The target was the ribonuclease P protein component: MLARRNRVTSGADYRIIVRRGRRTTTGTAVVSALAGPDDAPTRFGFIISKKVGNAVTRNLVRRRLKAVSAGLLHSVPPGTSIVIRVLPGMERTAWDTLQEEMASAVTRAVRTI

The starting antibody Fv, numbered sequentially along each chain, was: VH: QVQLQESGPGLVKPSETLSLTCTVSGFSVTDYAWHWVRQAPGKGLEWLGVIYDDGQTKYNTPFTSRLTISVDTSKNQFSLKLSSVTAADTAVYYCARNKLGAFDHWGQGTLVTVSS VL: EIVLTQSPDFQSVTPKEKVTITCRASQSVRSYLHWYQQKPDQSPKLLIKHASTLASGIPSRFSGSGSGTDFTLTINSLEAEDAATYYCQQDFDLPSTFGQGTKLEIK

Predicted structure:
């Protein structure tokens, strides 16, 4: 479970991370990563549009992404902010494929921030 | 020790293209993102743009139609081209390394004068 | 575009005294603010990153504070070698922008 201190909670932060962040695209997501202060917690945010599905489907996708993100906290630099924008198709992605693709995309997005 | 060295012509005629290269020593150019910053004589610093290891770029708005930043991994270099220059483009040009959003290493700078 | 306004533009200072330079942003930049020192005919040098973190190799007499819109660079017990122009820079939003600079001279 991804702790609240590791979540992007501000609409302004979402906009800046998406606008300024290093962007990496997969078939089912756009990952944006932005550097931050060493003493701040790493944070993940999720953008899941209604195109992905109904509320039940979107909540399932959100829960899966929170779980994947919790597992990635130790593999990114401290203070990093990451927004995962979900594209249609992620709701149909197998769990192990989702984990692998997100780990790869996050790793690429943070490589040179 | 990371070292950055700008090189290129010191004099460029108006309407022509200013072309500079930054040579990176101590690391592969693919290890970081890289910035260009300039400083007109007696003036402050102006950010021009950034290039990432995959060739993605972001440019300061006034320069989007005239500025190209590129990377050459085989020579361990990144470059700047600024087209249609005027006297207002006379400045010292710096290359700089991105480290978590701050510019922690700078080249020594090279003066480019735009004059007839 | 986020405008950074430094104060003062210029200050003539006595060695061993405490110096304070301010940087005000036109909108919140959170902690995405950095300070640089530039001596005459030299490249800028990173002093402080992310508002308050001292860069590698920088003397402890330098410190930074602030968040949001109001930031301060402090030099405790000024040294003669600290005569330079100081710039703040934000990397919160594009374009990345610099303050206009604060020039310190030694009396």

All structures and effects described here were predicted computationally, and no binding was measured.

## Heavy-chain Lys58Glu

Lys58Glu, in CDR-H2, was predicted to bind far worse than the starting design. The lysine had hydrogen-bonded to the backbone of target Arg19, Arg20 and Gly21, whereas the mutant could not be placed reliably. A carboxylate facing backbone carbonyl oxygens was probably unfavorable, even on an arginine-rich target. The starting sequence remained the working design.

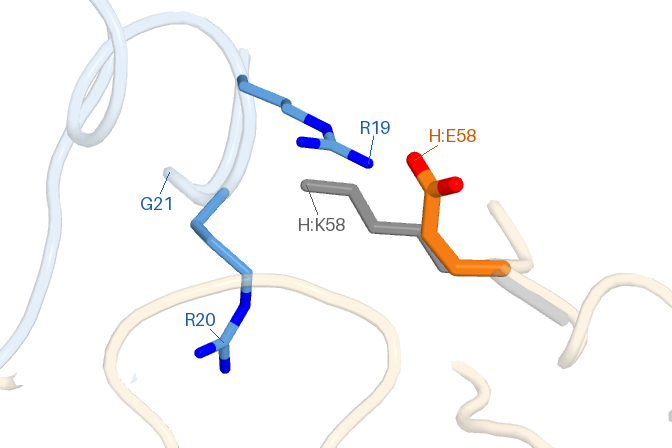
Heavy-chain Lys58Glu is overlaid on the earlier pose beside target Arg19, Arg20 and Gly21, with the old side chain gray, the new one orange and target residues blue. These views use one predicted model apiece and draw its polar contacts as dashes; the discussion ignores those that don't recur across predictions.

## Heavy-chain Tyr52Glu

Predicted affinity fell steeply with Tyr52Glu, also in CDR-H2. The tyrosine had rested against Arg22 on a target strand, and no dependable complex emerged without it. Glutamate offered a complementary charge, but apparently could not substitute for a broad aromatic face.

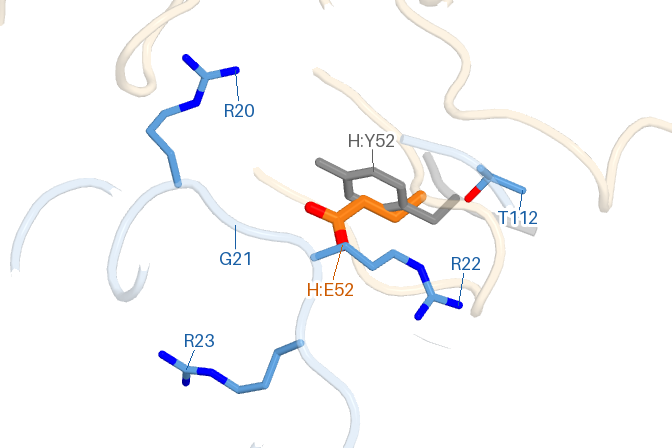
Heavy-chain Tyr52Glu is superimposed on the earlier pose near target Arg22 and its neighbors.

## Heavy-chain Asp53Leu

The CDR-H2 replacement Asp53Leu had a strongly negative predicted effect. Aspartate had formed salt bridges with target Arg22 and Arg111, and had both touched and hydrogen-bonded to Thr112. Leucine has no charge or polar group to offer these partners, which likely explains why the mutant's position was uncertain.

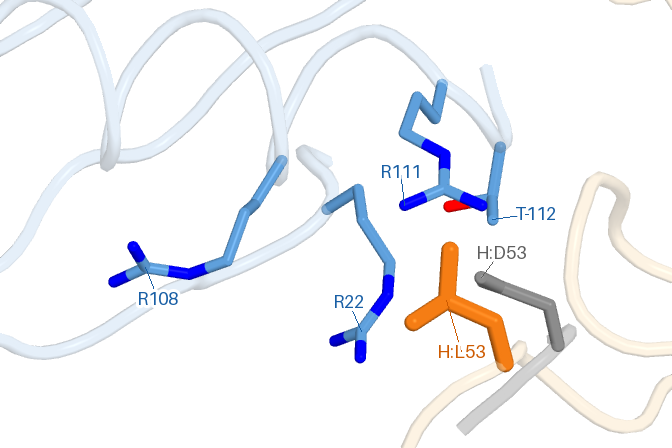
Heavy-chain Asp53Leu is shown with target Arg22, Arg108, Arg111 and Thr112.

## Light-chain His50Ile

The His50Ile mutant, in CDR-L2, was expected to be a weaker binder. Histidine had lain against Gly36 and Pro37 in a target loop. A flat ring may fit that surface better than a branched side chain, although the mutant's pose was too doubtful to confirm this.

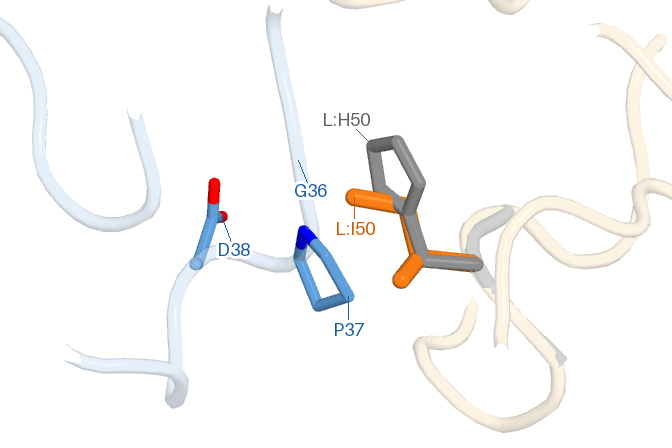
Light-chain His50Ile is laid over the earlier pose beside target Gly36, Pro37 and Asp38.

## Light-chain Leu94Phe

Predicted affinity rose with Leu94Phe in CDR-L3, and this mutant became the working design. Both residues packed against Arg20 on a target helix, but an aromatic ring may suit arginine better through stacking or cation–π attraction. Elsewhere, light-chain Arg30 no longer sat near the like charge of target Arg43, a possible further benefit, while light-chain Tyr32 lost contact with target Gly36.

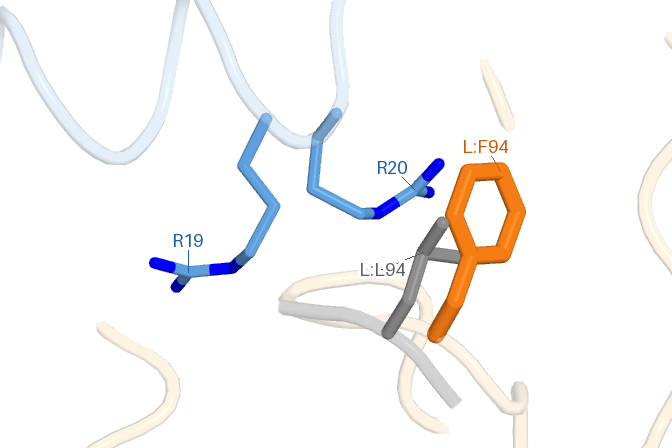
Light-chain Leu94Phe appears beside target Arg19 and Arg20.

## Heavy-chain Asp54Glu

With Asp54Glu in CDR-H2, predicted affinity was much lower. Aspartate had made a salt bridge with target Arg22, and the mutant yielded no trustworthy binding mode. Since the charge was unchanged, the extra methylene presumably put the carboxylate in the wrong place.

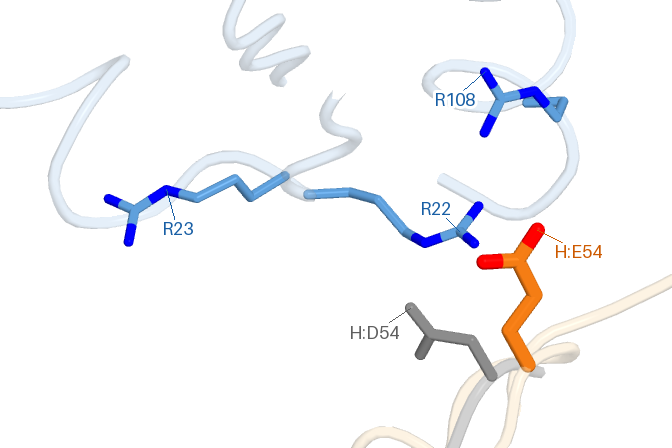
Heavy-chain Asp54Glu is drawn with target Arg22, Arg23 and Arg108.

## Light-chain Ser31Asp

Ser31Asp, in CDR-L1, was predicted to bind worse. Serine had only grazed target Pro37, while aspartate pressed against it. Closer contact need not help: proline offers nothing to repay a carboxylate for shedding water, which may have been the cost here.

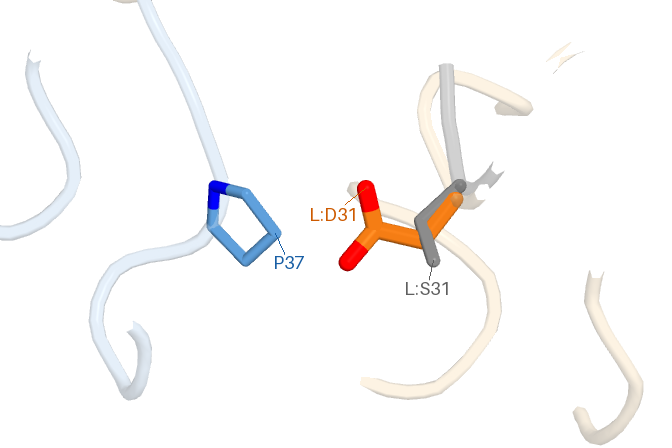
Light-chain Ser31Asp is shown next to target Pro37.

## Light-chain Phe94Tyr

Phe94Tyr left predicted affinity about the same, so phenylalanine stayed. Either ring lay against target Arg20, suggesting that the aromatic surface mattered at this CDR-L3 position and the hydroxyl added little.

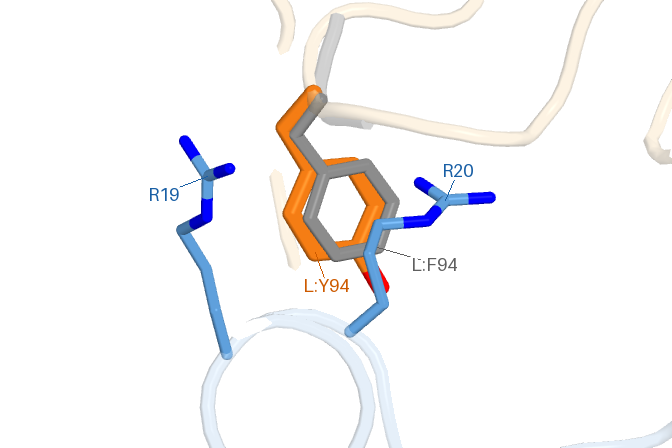
Light-chain Phe94Tyr is pictured with target Arg19 and Arg20.

## Light-chain Tyr32Ser

The predicted effect of Tyr32Ser in CDR-L1 was large and negative. In the working design, the tyrosine leaned on Leu34 in a target strand, but with serine the complex became uncertain. The small polar side chain probably could not reach or cover that hydrophobic patch.

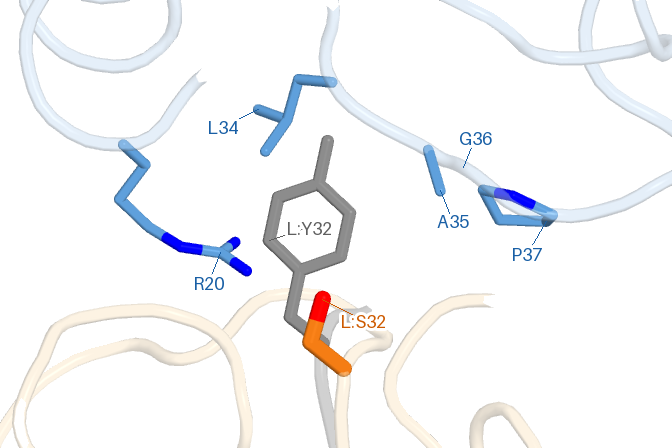
Light-chain Tyr32Ser appears with target Arg20 and Leu34 through Pro37.

## Heavy-chain Tyr32Gly

Tyr32Gly, in CDR-H1, was predicted to bind better and was carried forward. Tyrosine had merely brushed target Thr112, whereas glycine formed a backbone-to-backbone hydrogen bond with Arg111. Heavy-chain Lys99 also gained a hydrogen bond to that arginine's backbone.

In exchange, heavy-chain Asp31 lost its salt bridge to target Arg111, and target Thr112 lost its packing with heavy-chain Asp53 and its backbone hydrogen bond with heavy-chain Asn98. Removing the bulky ring may have let the loop settle more favorably against the end of the target's last helix.

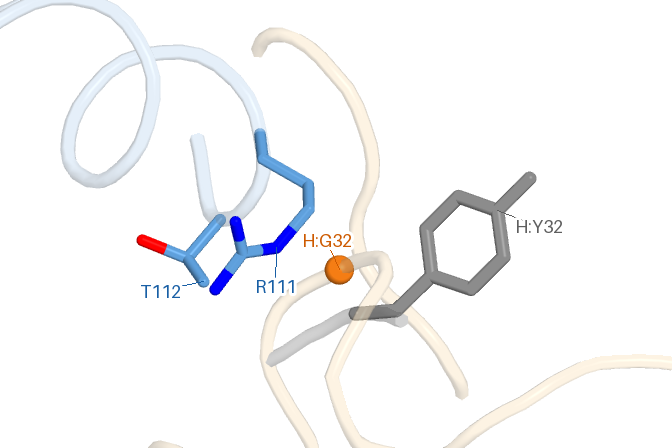
Heavy-chain Tyr32Gly is shown beside target Arg111 and Thr112.

## Light-chain Phe92Leu

Predicted affinity rose sharply with Phe92Leu in CDR-L3, which joined the working design. Leucine kept the packing against Ile16 on the target helix, though the hydrogen bond from this position's backbone to target Arg20 disappeared. Neighboring light-chain Asp91 gained a salt bridge with Arg20. The smaller side chain plausibly made room for that charge pair while still covering the isoleucine.

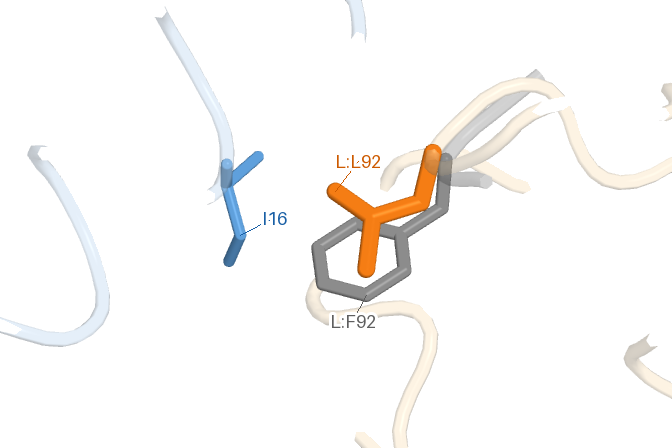
Light-chain Phe92Leu is drawn next to target Ile16.

## Light-chain Arg30His

Arg30His, in CDR-L1, gave a lower predicted affinity. Arginine had formed a salt bridge with target Asp13, while histidine only skimmed Asp13 and Ile16. Being shorter and mostly neutral, histidine was probably a poor partner for this acidic spot on the helix.

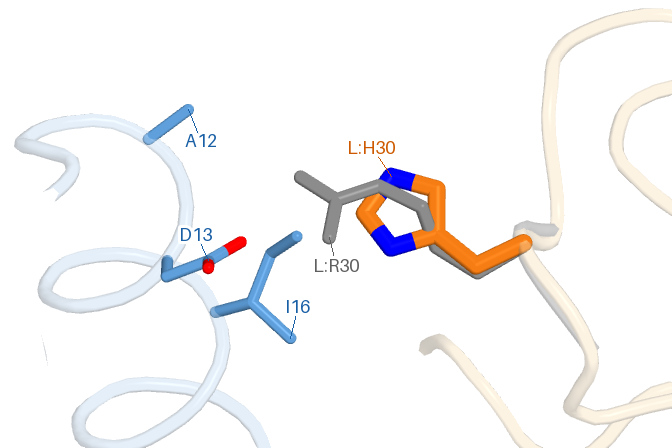
Light-chain Arg30His appears with target Ala12, Asp13 and Ile16.

## Heavy-chain Lys58Gln

The predicted effect of Lys58Gln was roughly neutral, and it was not adopted. By this stage the CDR-H2 lysine had no persistent target contact, and glutamine made none either. This suggested that glutamate had suffered from its negative charge, although the two replacements were made in different working designs.

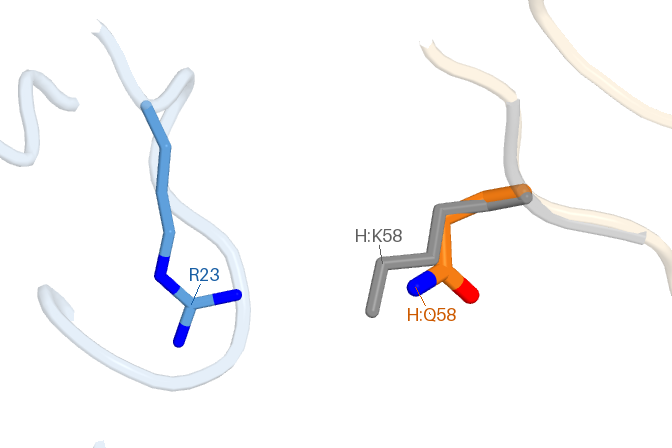
Heavy-chain Lys58Gln is pictured with target Arg23.

## Light-chain Phe94Pro

The Phe94Pro mutant was expected to be a far weaker binder. Proline still touched target Arg20, but the hydrogen bond from the binder's backbone to target Arg19 was gone. Proline lacks both an amide hydrogen and an aromatic ring, and it restricts loop shape; any of these could have contributed.

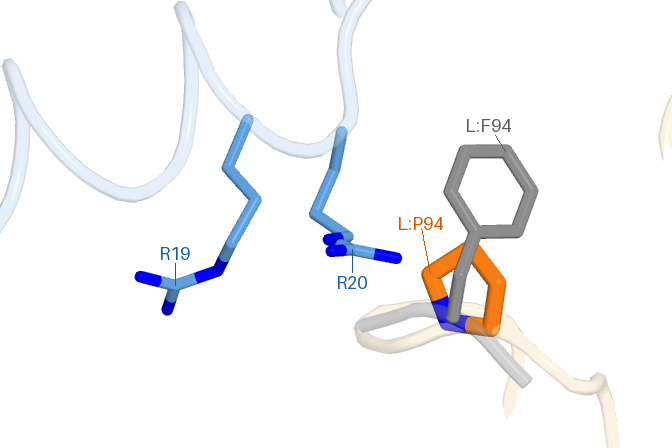
Light-chain Phe94Pro is shown alongside target Arg19 and Arg20.

## Light-chain Ser31Ala

Predicted affinity hardly moved with Ser31Ala, and serine was retained. Both residues made only glancing contact with target Pro37. The hydroxyl thus seemed dispensable, pointing to aspartate's charge or size as the earlier problem.

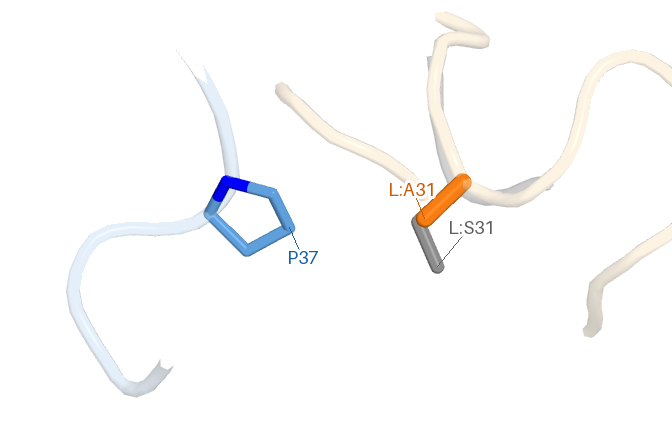
Light-chain Ser31Ala is drawn beside target Pro37.

## Light-chain Leu92Tyr

Leu92Tyr was predicted to bind much worse. Tyrosine preserved the contact with target Ile16 and restored the hydrogen bond from the binder's backbone to target Arg20, the pattern seen with phenylalanine. Both aromatic residues fared far worse than leucine, so ring bulk appeared to cost more than that bond supplied.

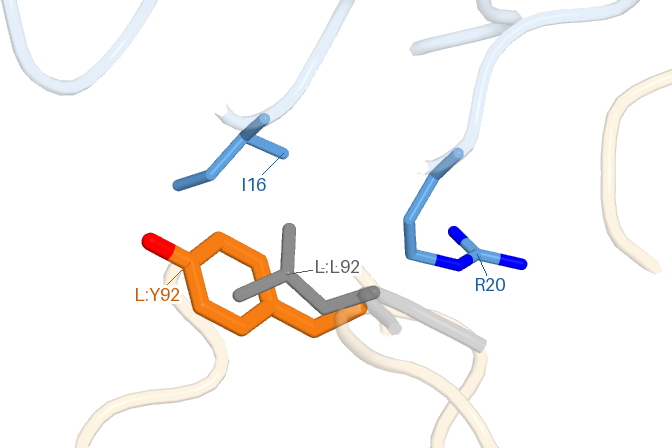
Light-chain Leu92Tyr appears with target Ile16 and Arg20.

## Heavy-chain Thr30Ser

Thr30Ser, in CDR-H1, was predicted to bind about equally well and was not kept. Threonine had lightly touched target Arg111 and Thr112, while serine hydrogen-bonded to Arg111 through its own backbone. That bond may simply have replaced one with water.

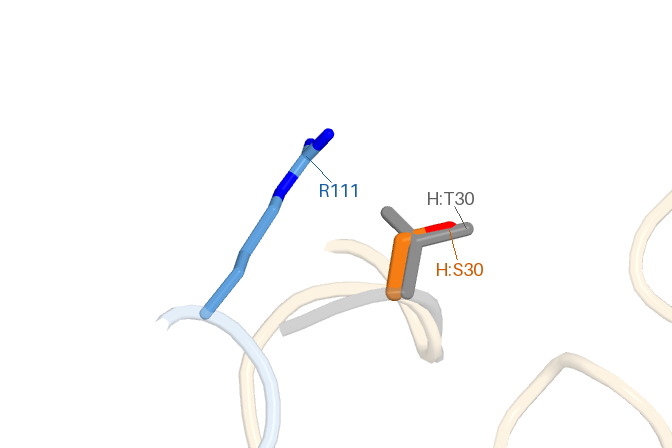
Heavy-chain Thr30Ser is shown near target Arg111.

## Heavy-chain Asp31Ser

With Asp31Ser, predicted affinity was essentially unchanged, and aspartate stayed. This CDR-H1 residue had already lost its salt bridge and scarcely reached target Arg111, so its charge probably mattered little. Serine packed against that arginine without evident benefit.

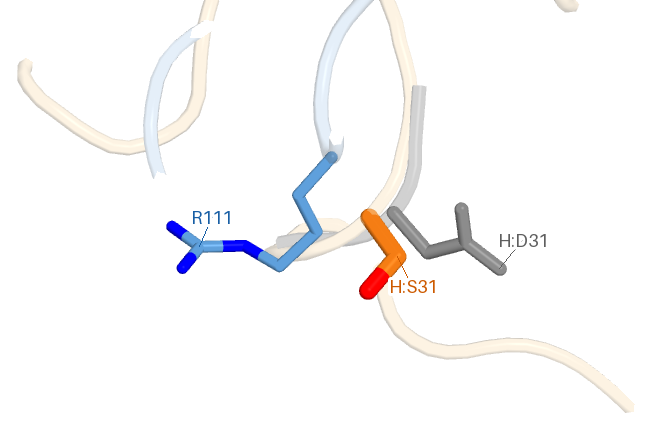
Heavy-chain Asp31Ser is pictured beside target Arg111.

## The final design and the target's preferences

The best design combined heavy-chain Tyr32Gly with light-chain Phe92Leu/Leu94Phe. Its interface was modelled with confidence, and its predicted affinity was far higher than that of the start.

Its sequence was: VH: QVQLQESGPGLVKPSETLSLTCTVSGFSVTDGAWHWVRQAPGKGLEWLGVIYDDGQTKYNTPFTSRLTISVDTSKNQFSLKLSSVTAADTAVYYCARNKLGAFDHWGQGTLVTVSS VL: EIVLTQSPDFQSVTPKEKVTITCRASQSVRSYLHWYQQKPDQSPKLLIKHASTLASGIPSRFSGSGSGTDFTLTINSLEAEDAATYYCQQDLDFPSTFGQGTKLEIK

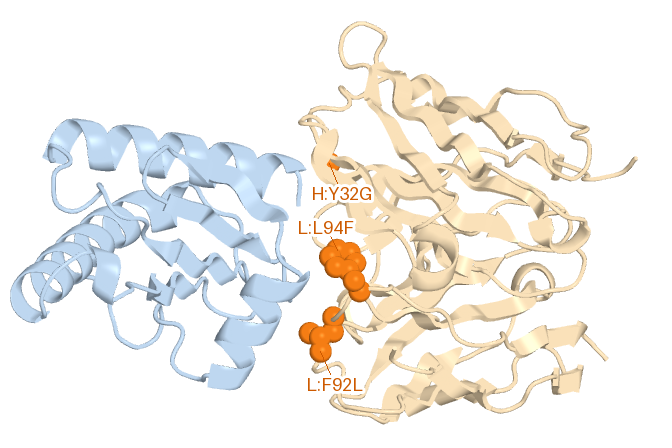
The final complex shows the target in pale blue and the binder in pale orange, with side chains that differ from the start as orange spheres.

On the heavy chain, the predictions favored an aromatic residue at 52 and short acids at 53 and 54, all gathered around target Arg22. Glycine was preferred to tyrosine at 32, where it joined Lys99 in bonding to the backbone of target Arg111. Gln56 bonded to the backbone of target Arg23, and Leu100 nestled against target Ala35, Pro77 and Ile113, though neither was varied.

On the light chain, they favored a long cation at 30 for target Asp13, and rings at 32 and 50 for the target's Leu34 to Pro37 stretch. In CDR-L3, leucine at 92 suited target Ile16 and an aromatic ring at 94 suited target Arg20, while the unvaried Asp91 and Asp93 paired with target Arg20 and Arg19.

The predictions argued against adding acids merely because the target is basic, as at heavy-chain 52 and 58 or light-chain 31. They also disfavored removing the acid at heavy-chain 53, lengthening it at 54, and placing an aromatic residue at light-chain 92 or proline at 94.